# Antibody Fv variants against an Fe-S oxidoreductase

The target was an Fe-S oxidoreductase from the TACK group: MVRGFKYPVDVRFKCVRCALCCRDTASKVRRILLLPEEVGRLSRITGLKPEEFAEPVDGPYPYTHELKKVDGGCIFLRGNECTIYPFRPLVCRFYPFTLRVRGDEYVFEYTDECPGIGRGQVLGRRFYEELFKMFQKWKRLREGW

Starting Fv (heavy chain H: and light chain L:, each numbered sequentially; target residues carry no prefix): VH: QVQLQESGPGLVKPSETLSLTCTVSGFSVSEGLLHWVRQAPGKGLEWLGVILGDGDTRYNTPFTSRLTISVDTSKNQFSLKLSSVTAADTAVYYCAREGSGFFTHWGQGTLVTVSS VL: EIVLTQSPDFQSVTPKEKVTITCRASQSVGSSLHWYQQKPDQSPKLLIKHASTLQSGIPSRFSGSGSGTDFTLTINSLEAEDAATYYCQQLSDYPITFGQGTKLEIK

Backbone model:
């Protein structure tokens, strides 16, 4: 039986394109982890070999690479604009949210580092259902080893 | 096997619209970082703009009121329209594919002359 | 907008000499500076990416260096086929800009 999920009912969020999640900060070194399929897709989109935009990593499984950085920011960042925004890796699509196991359920949490938290409309269940579908795809990859 | 090929009229009258098409093979225009760059005879390279796979565009400042870049996924093409042209718009026009901040593939270029 | 200024505008050179071309940015571009070669009636060709990384298929006599605002393209032991115009280009931020070009001619 698949575990359900809980989410915070009064959270507002809207991406304000500040690029904070794409850059190192004074207190945090950014790592944008890539799945094997994401490495292949970005290679097709850019026409580059994987070693031109990513570094191999030792995990965590199922991630195999992380994006390279230029001056502490993602290699695909231009000013505050992500040139691969329609093709964003899973970790970028999830930010600022994370999913934790609590007892027999998953619980959505978020970081208030992101200035988009508190903006826009209150997020309904449909928003979290879309993220949960992405998580379920990731979970199947992890468990299929 | 990646190729980009510009096509369109080589002569355009002043005040009319310059219209060019880039035909792409070896990848989908919906999954590319696609630019237009031009070069006036004997001059340097000038970036015009970019279109992303979701249809977002960015235009160089002098062209924001005159330039439209669009994509046709059914033909695997993207195009440029530059309105109200003058002799200053005479140039070789290139389409180009971006990797990570640099251009890895260029079309052959097509000369467009603006003349009465 | 980030202005790139190349030096020199043109240079007449003898084969086997070392050639140095500079590019100065009006503000820092980090390492997001790239170099192209363009021969007459041809499209530009990528030589160096991210300031110092040689593009696949480019001869090792080409090298790049620099970061921030000051960048250098070096051709170590010039060959006749290197007669061309060279451009630097940045995409640290929009709009994309190119240097004005440096034309190399063979004596």
């Amino acid at each position: 039986m698949v575990r359900g999920f809980k989410y915070p009912v009064d959270v507002r969020f809207k991406c304000v394109r500040c690029a904070l999640c794409c850059r190192d900060t004074a207190s945090k070194v950014r790592r944008i982890l890539l799945l094997p399929e994401e490495v292949g897709r970005l290679s097709r989109i850019t026409g580059l070999k994987p070693e031109e935009f990513a570094e191999p990593v030792d995990g965590p499984y199922p991630y195999t690479h992380e994006l390279k950085k230029v001056d502490g920011g993602c290699i695909f960042l231009r000013g505050n604009e992500c040139t691969i925004y329609p093709f964003r890796p899973l970790v970028c699509r999830f930010y600022p949210f994370t999913l934790r196991v609590r007892g027999d359920e998953y619980v959505f949490e978020y970081t208030d580092e992101c200035p988009g938290i508190g903006r826009g409309q209150v997020l309904g269940r449909r928003f979290y259902e879309e993220l949960f579908k992405m998580f379920q795809k990731w979970k199947r990859l992890r468990e299929g080893w | 096997q990646v190729q980009l090929q510009e096509s369109g009229p080589g002569l355009v009258k002043p005040s009319e619209t310059l219209s060019l098409t880039c035909t792409v093979s070896g990848f989908s225009v919906s999954e590319g970082l696609l630019h237009w760059v031009r070069q006036a005879p004997g001059k340097g390279l000038e970036w015009l703009g970019v279109i992303l796979g979701d249809g977002d565009t960015r235009y160089n400042t002098p062209f924001t009121s005159r330039l439209t870049i669009s994509v046709d996924t059914s033909k695997n093409q993207f195009s440029l329209k530059l309105s109200s042209v003058t002799a200053a718009d005479t140039a070789v026009y290139y389409c180009a594919r971006e990797g990570s901040g640099f251009f890895t593939h260029w079309g052959q270029g097509t000369l467009v002359t603006v003349s009465s | 907008e980030i202005v790139l200024t190349q030096s020199p505008d043109f240079q007449s050179v003898t084969p086997k000499e070392k050639v140095t071309i500079t590019c100065r940015a009006s503000q820092s571009v980090g390492s997001s500076l790239h170099w192209y070669q363009q021969k007459p009636d041809q499209s530009p060709k990528l030589l160096i990416k991210h300031a110092s990384t040689l593009q696949s298929g480019i001869p090792s006599r080409f090298s790049g260096s620099g970061s921030g605002t000051d960048f250098t393209l070096t051709i170590n032991s010039l060959e006749a086929e290197d007669a061309a115009t060279y451009y630097c280009q940045q995409l640290s931020d929009y709009p994309i800009t190119f240097g004005q070009g440096t034309k190399l001619e063979i004596k």

All structures and binding effects here were predicted by a model rather than measured, and experiments might show otherwise.

1. Glutamine in place of H:Ser100 was predicted to destabilize the complex. In the starting design, which served as the template, this CDR-H3 serine rested against Ile75 and Phe76 in a target loop, with its backbone hydrogen-bonded to Arg78. The glutamine variant could not be placed reliably on the target, perhaps because the longer side chain lacked room, and was dropped.

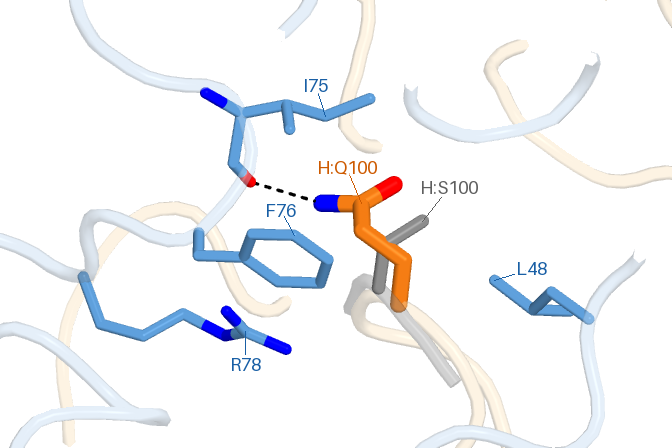
Glutamine (orange) in place of H:Ser100 (gray), with target residues Leu48, Ile75, Phe76 and Arg78 in blue. The close-ups each come from a single predicted structure, whose polar contacts are dashed; the description keeps to bonds found in a majority of the models.

2. With glutamate in place of H:Ser100, the Fv was less likely to bind, by the model, and the template stood. Again no dependable binding geometry emerged. Since neutral glutamine had also fared poorly, size or polarity beside hydrophobic Ile75 and Phe76 seemed a likelier cause than charge alone.

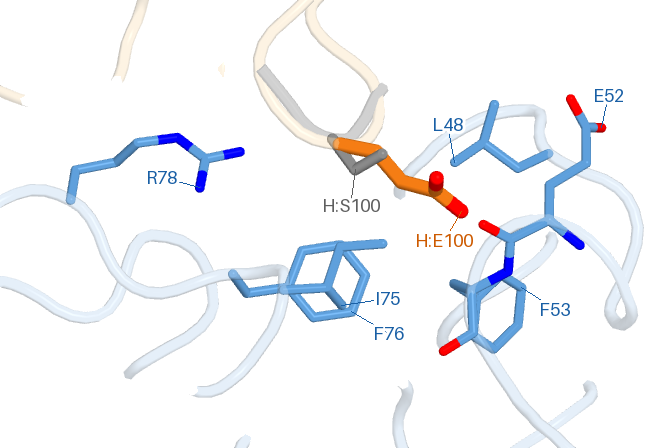
Glutamate in place of H:Ser100, overlaid on the template's pose, with target residues including Ile75, Phe76 and Arg78.

3. Alanine in place of H:Ser100 was predicted to stabilize the complex, and this variant became the template. Alanine kept the serine's contacts with Ile75 and Phe76 and its backbone hydrogen bond to Arg78. The gain plausibly came from removing a hydroxyl from a nonpolar patch while keeping the side chain small.

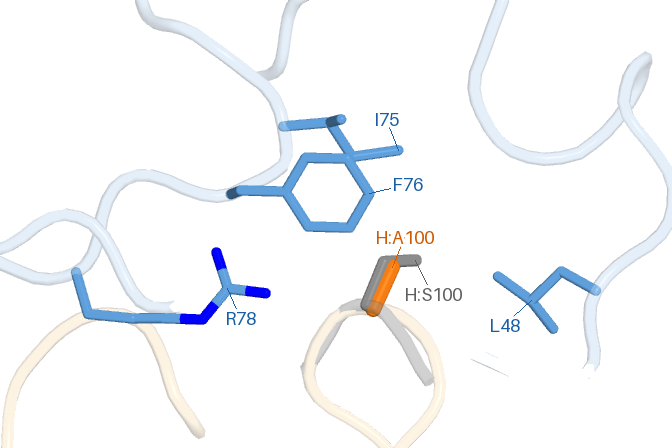
Alanine in place of H:Ser100, with target Leu48, Ile75, Phe76 and Arg78.

4. Leucine in place of H:Arg97 lowered the modelled likelihood of binding and was not kept. The CDR-H3 arginine had hydrogen-bonded to the backbone of Arg44 in a target helix, whereas leucine lay against Thr46. Elsewhere, H:Glu31 lost its salt bridge to Arg44 and L:Asp93 its contact with Gly79. Closer packing of H:Thr104 with Leu48 and of L:His50 with Val70 apparently did not repay these losses.

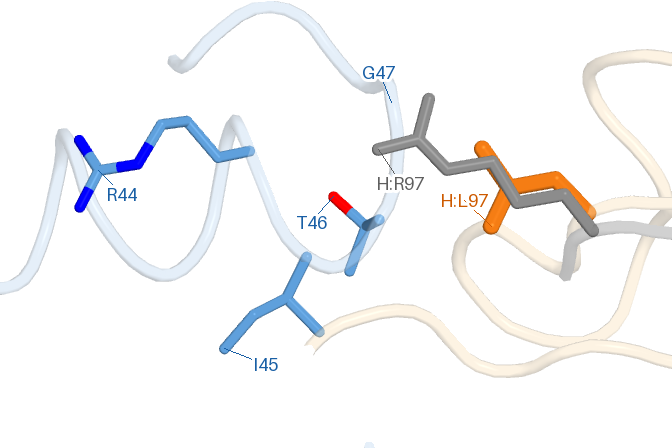
Leucine in place of H:Arg97, with target Arg44, Ile45, Thr46 and Gly47.

5. This trial combined arginine in place of H:Ala100 with phenylalanine in place of L:His50. The pair was predicted to destabilize the complex severely and was discarded. Alanine had fitted against Ile75 and Phe76, and the CDR-L2 histidine had grazed Val70 and Ile75, but the variant had no trustworthy bound structure. Crowding at H:100 would agree with trials 1 and 2, although neither swap was tested alone.

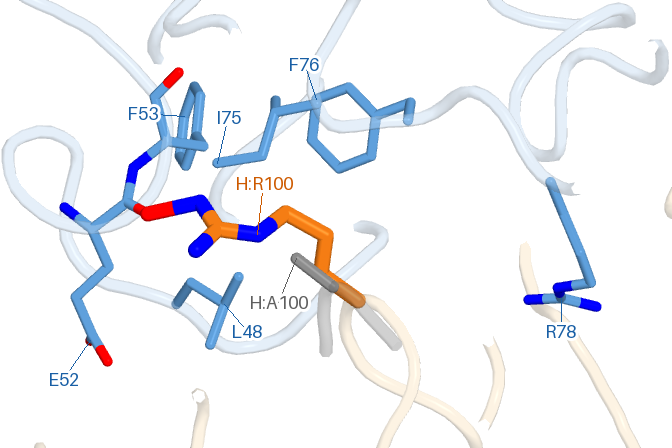
Arginine in place of H:Ala100, with target residues including Leu48, Ile75, Phe76 and Arg78.

6. Alanine in place of H:Gly32, together with isoleucine in place of H:Thr104, made binding more likely, by the model, and both entered the template. In CDR-H1, alanine added a faint contact with Phe87 to the one glycine had made with Ile45. In CDR-H3, threonine had only brushed Thr46 and Leu48, while isoleucine settled against Gly47 and Leu48. H:Arg58 also ceased to lie near the like-charged Arg17. Better nonpolar packing was a reasonable explanation, but the credit could not be assigned to either swap.

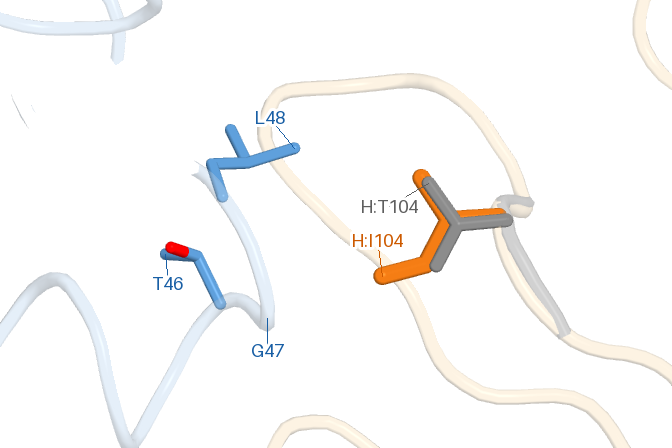
Isoleucine in place of H:Thr104, with target Thr46, Gly47 and Leu48.

7. Serine in place of H:Asp54 left predicted binding about the same, so the template kept aspartate. Both residues leaned on Pro86 from CDR-H2, which suggested that this contact did not need a negative charge.

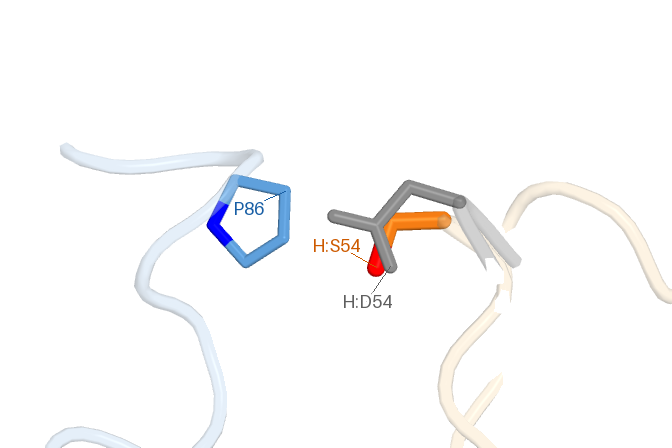
Serine in place of H:Asp54, with target Pro86.

8. Glutamate in place of L:Gly30 destabilized the modelled complex and was set aside. The CDR-L1 glycine had scarcely reached Asp71. Glutamate made fuller contact but brought its carboxylate close to that of Asp71, and the repulsion probably outweighed the added packing.

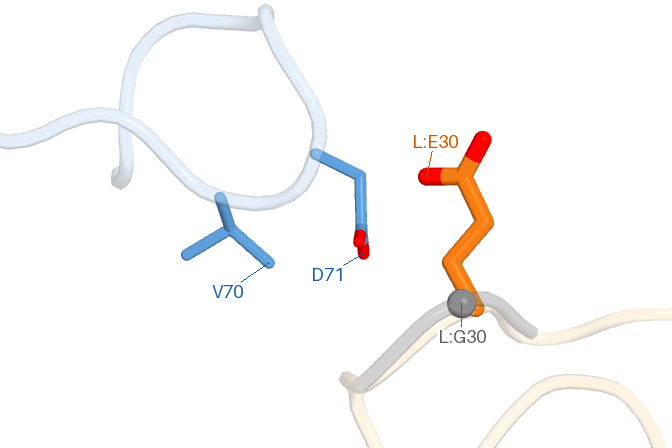
Glutamate in place of L:Gly30, with target Val70 and Asp71.

9. With arginine in place of L:Leu91, the Fv was about as likely to bind as the template, by the model, and leucine stayed. The CDR-L3 leucine had pressed against Arg78, which the new arginine only skimmed. H:Glu31 gained a contact with Phe87 while L:Asp93 lost one with Gly79, so small changes may have cancelled out.

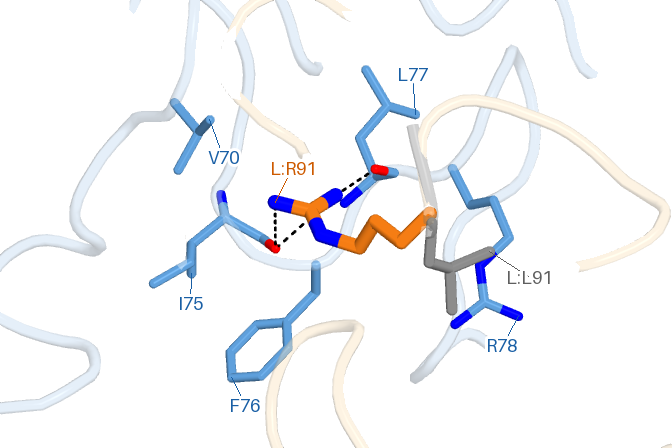
Arginine in place of L:Leu91, with target Val70, Ile75, Phe76, Leu77 and Arg78.

10. Phenylalanine in place of H:Glu31 was predicted to destabilize the complex, leaving the template unchanged. This CDR-H1 glutamate had formed salt bridges with the helical residues Arg41 and Arg44. The aromatic ring lay against Phe87 instead, seemingly a poor exchange for pairing with that positive patch.

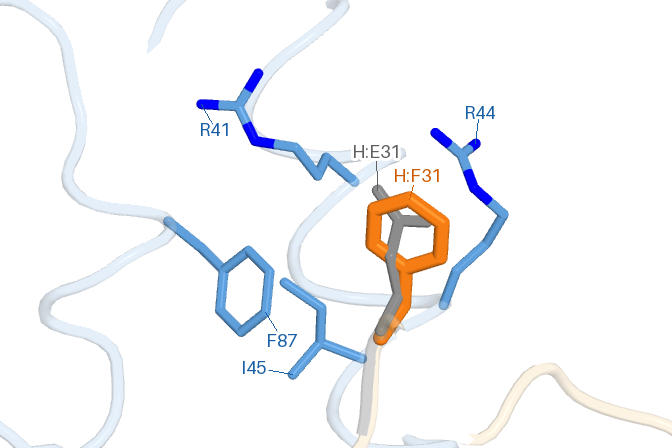
Phenylalanine in place of H:Glu31, with target Arg41, Arg44, Ile45 and Phe87.

11. Methionine in place of L:Ser92 made no appreciable difference to predicted stability and was not carried forward. With either residue, this CDR-L3 position hydrogen-bonded to Gly79 from backbone to backbone, which probably explained why the side chain mattered little.

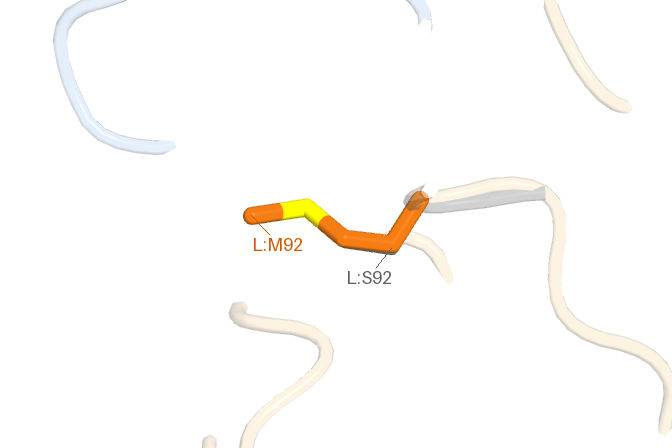
Methionine in place of L:Ser92, with no target residue near enough to be drawn.

12. Serine in place of H:Ala32 and phenylalanine in place of H:Gly99 together made the Fv far less likely to bind, by the model, and neither was kept. The alanine had lightly touched Ile45 and Phe87, as the CDR-H3 glycine had Thr46, Leu48 and Phe76. The model found no convincing arrangement for the variant. A ring may not have fitted where glycine sat, or the loop may have needed glycine's flexibility, but the serine could also have contributed.

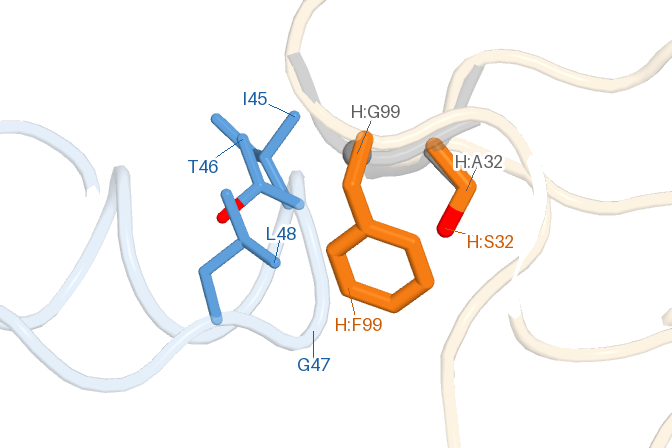
Phenylalanine in place of H:Gly99 and serine in place of H:Ala32, overlaid on the template's pose, with target Ile45, Thr46, Gly47 and Leu48.

13. Arginine in place of H:Glu98 brought a large predicted destabilization and was rejected. The CDR-H3 glutamate had formed a salt bridge with Arg78, and after the swap the position of the Fv on the target became uncertain. Reversing the charge presumably turned an attraction into a repulsion.

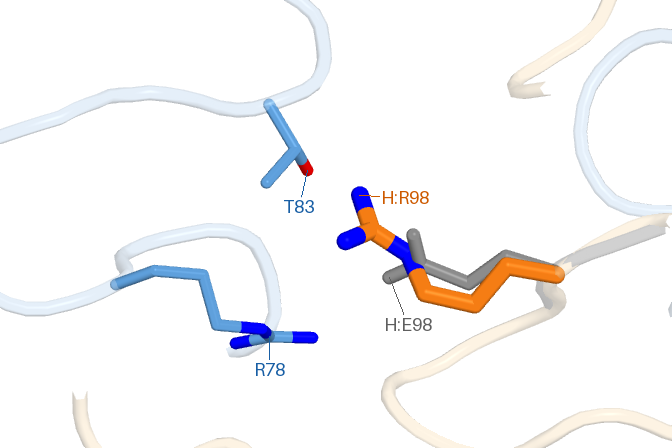
Arginine in place of H:Glu98, overlaid on the template's pose, with target Arg78 and Thr83.

14. Serine in place of L:Leu91 made binding far more likely, by the model, and joined the template. Leucine's packing against Arg78 gave way to a backbone hydrogen bond with it, while L:Tyr94 gained a hydrogen bond to Arg78 and L:Ile96 closed against it. The gain came although L:Asp93 left Gly79 and H:Arg58 again approached Arg17. Leucine had also made the backbone bond in the starting design, so the likelier explanation was that serine, smaller than leucine or arginine, let CDR-L3 gather around Arg78.

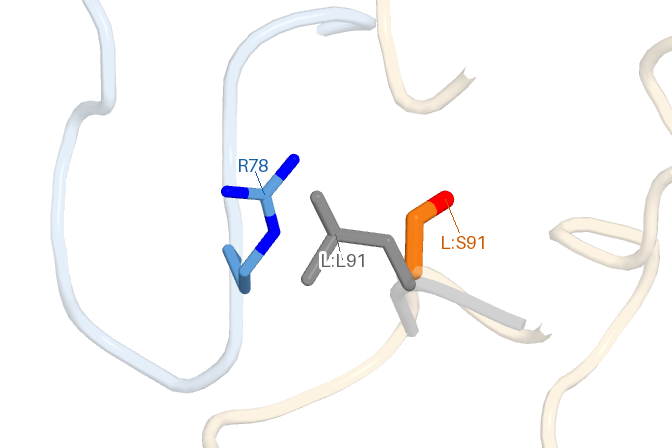
Serine in place of L:Leu91, with target Arg78.

15. Alanine in place of L:Ser32 was essentially neutral for predicted binding, and the template retained serine. The CDR-L1 serine had made glancing contact with Val70 and Asp71, and alanine reached only Val70. Neighbouring L:Ser31 lost a hydrogen bond to Asp71, apparently at little net cost.

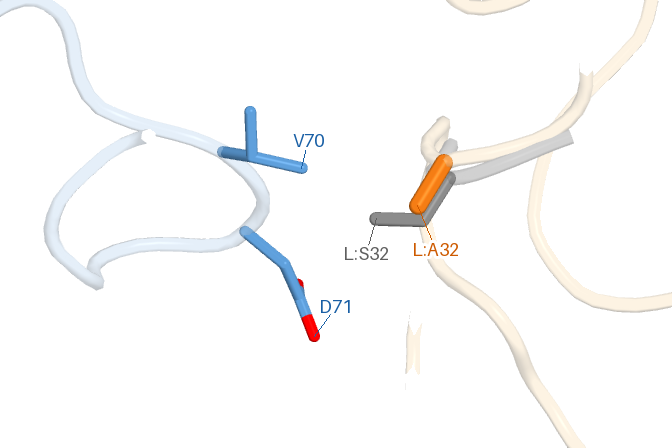
Alanine in place of L:Ser32, with target Val70 and Asp71.

16. Lysine in place of H:Arg58 left the modelled complex about as stable as before and was not adopted. Lysine preserved the CDR-H2 salt bridge to Glu81 and avoided arginine's close approach to Arg17, suggesting that this like-charge pairing had been a minor burden.

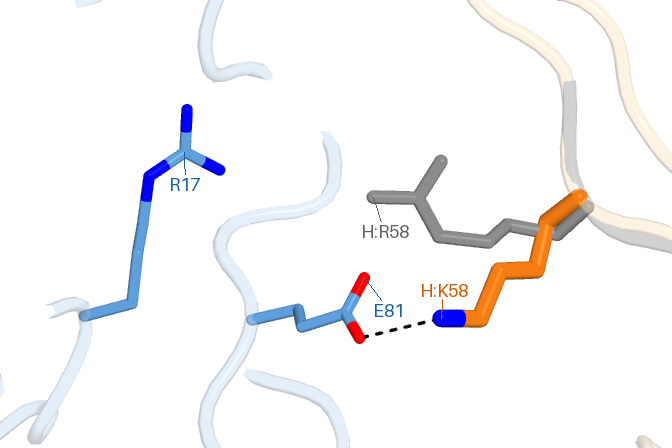
Lysine in place of H:Arg58, with target Arg17 and Glu81.

The best design overall was the template from trial 14, carrying H:Ala32, H:Ala100, H:Ile104 and L:Ser91. Its interface was confidently predicted, and by the model it was far more likely to bind than the starting Fv.

Final sequence: VH: QVQLQESGPGLVKPSETLSLTCTVSGFSVSEALLHWVRQAPGKGLEWLGVILGDGDTRYNTPFTSRLTISVDTSKNQFSLKLSSVTAADTAVYYCAREGAGFFIHWGQGTLVTVSS VL: EIVLTQSPDFQSVTPKEKVTITCRASQSVGSSLHWYQQKPDQSPKLLIKHASTLQSGIPSRFSGSGSGTDFTLTINSLEAEDAATYYCQQSSDYPITFGQGTKLEIK

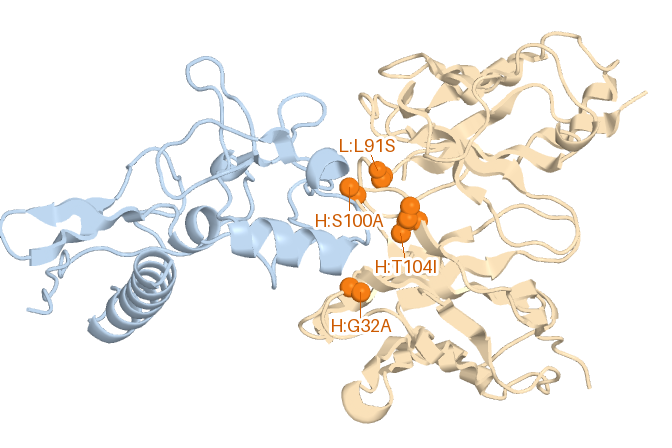
The whole final complex, with the target in pale blue, the Fv in pale orange and side chains that differ from the start as orange spheres.

The predictions favored a binder that surrounded target Arg78, with an acidic side chain at H:98, a small residue such as serine at L:91, and L:Tyr94 and L:Ile96 alongside. At Arg41 and Arg44 they favored polar partners, namely glutamate at H:31 for salt bridges and arginine at H:97 for the Arg44 backbone. The nonpolar surface suited a small alanine at H:100 against Ile75 and Phe76, with H:Phe102 against Leu48, while H:Ile104 and H:Ala32 were favored as a pair. Either arginine or lysine at H:58 served Glu81, and H:54, L:32 and L:92 tolerated the swaps tried.

The changes to avoid, by the model, were long polar side chains at H:100, charge reversal at H:98, an acid at L:30 beside Asp71, and hydrophobic replacements for H:Glu31 or H:Arg97. Bulk at H:99 was also suspect, though it was tried only alongside another swap.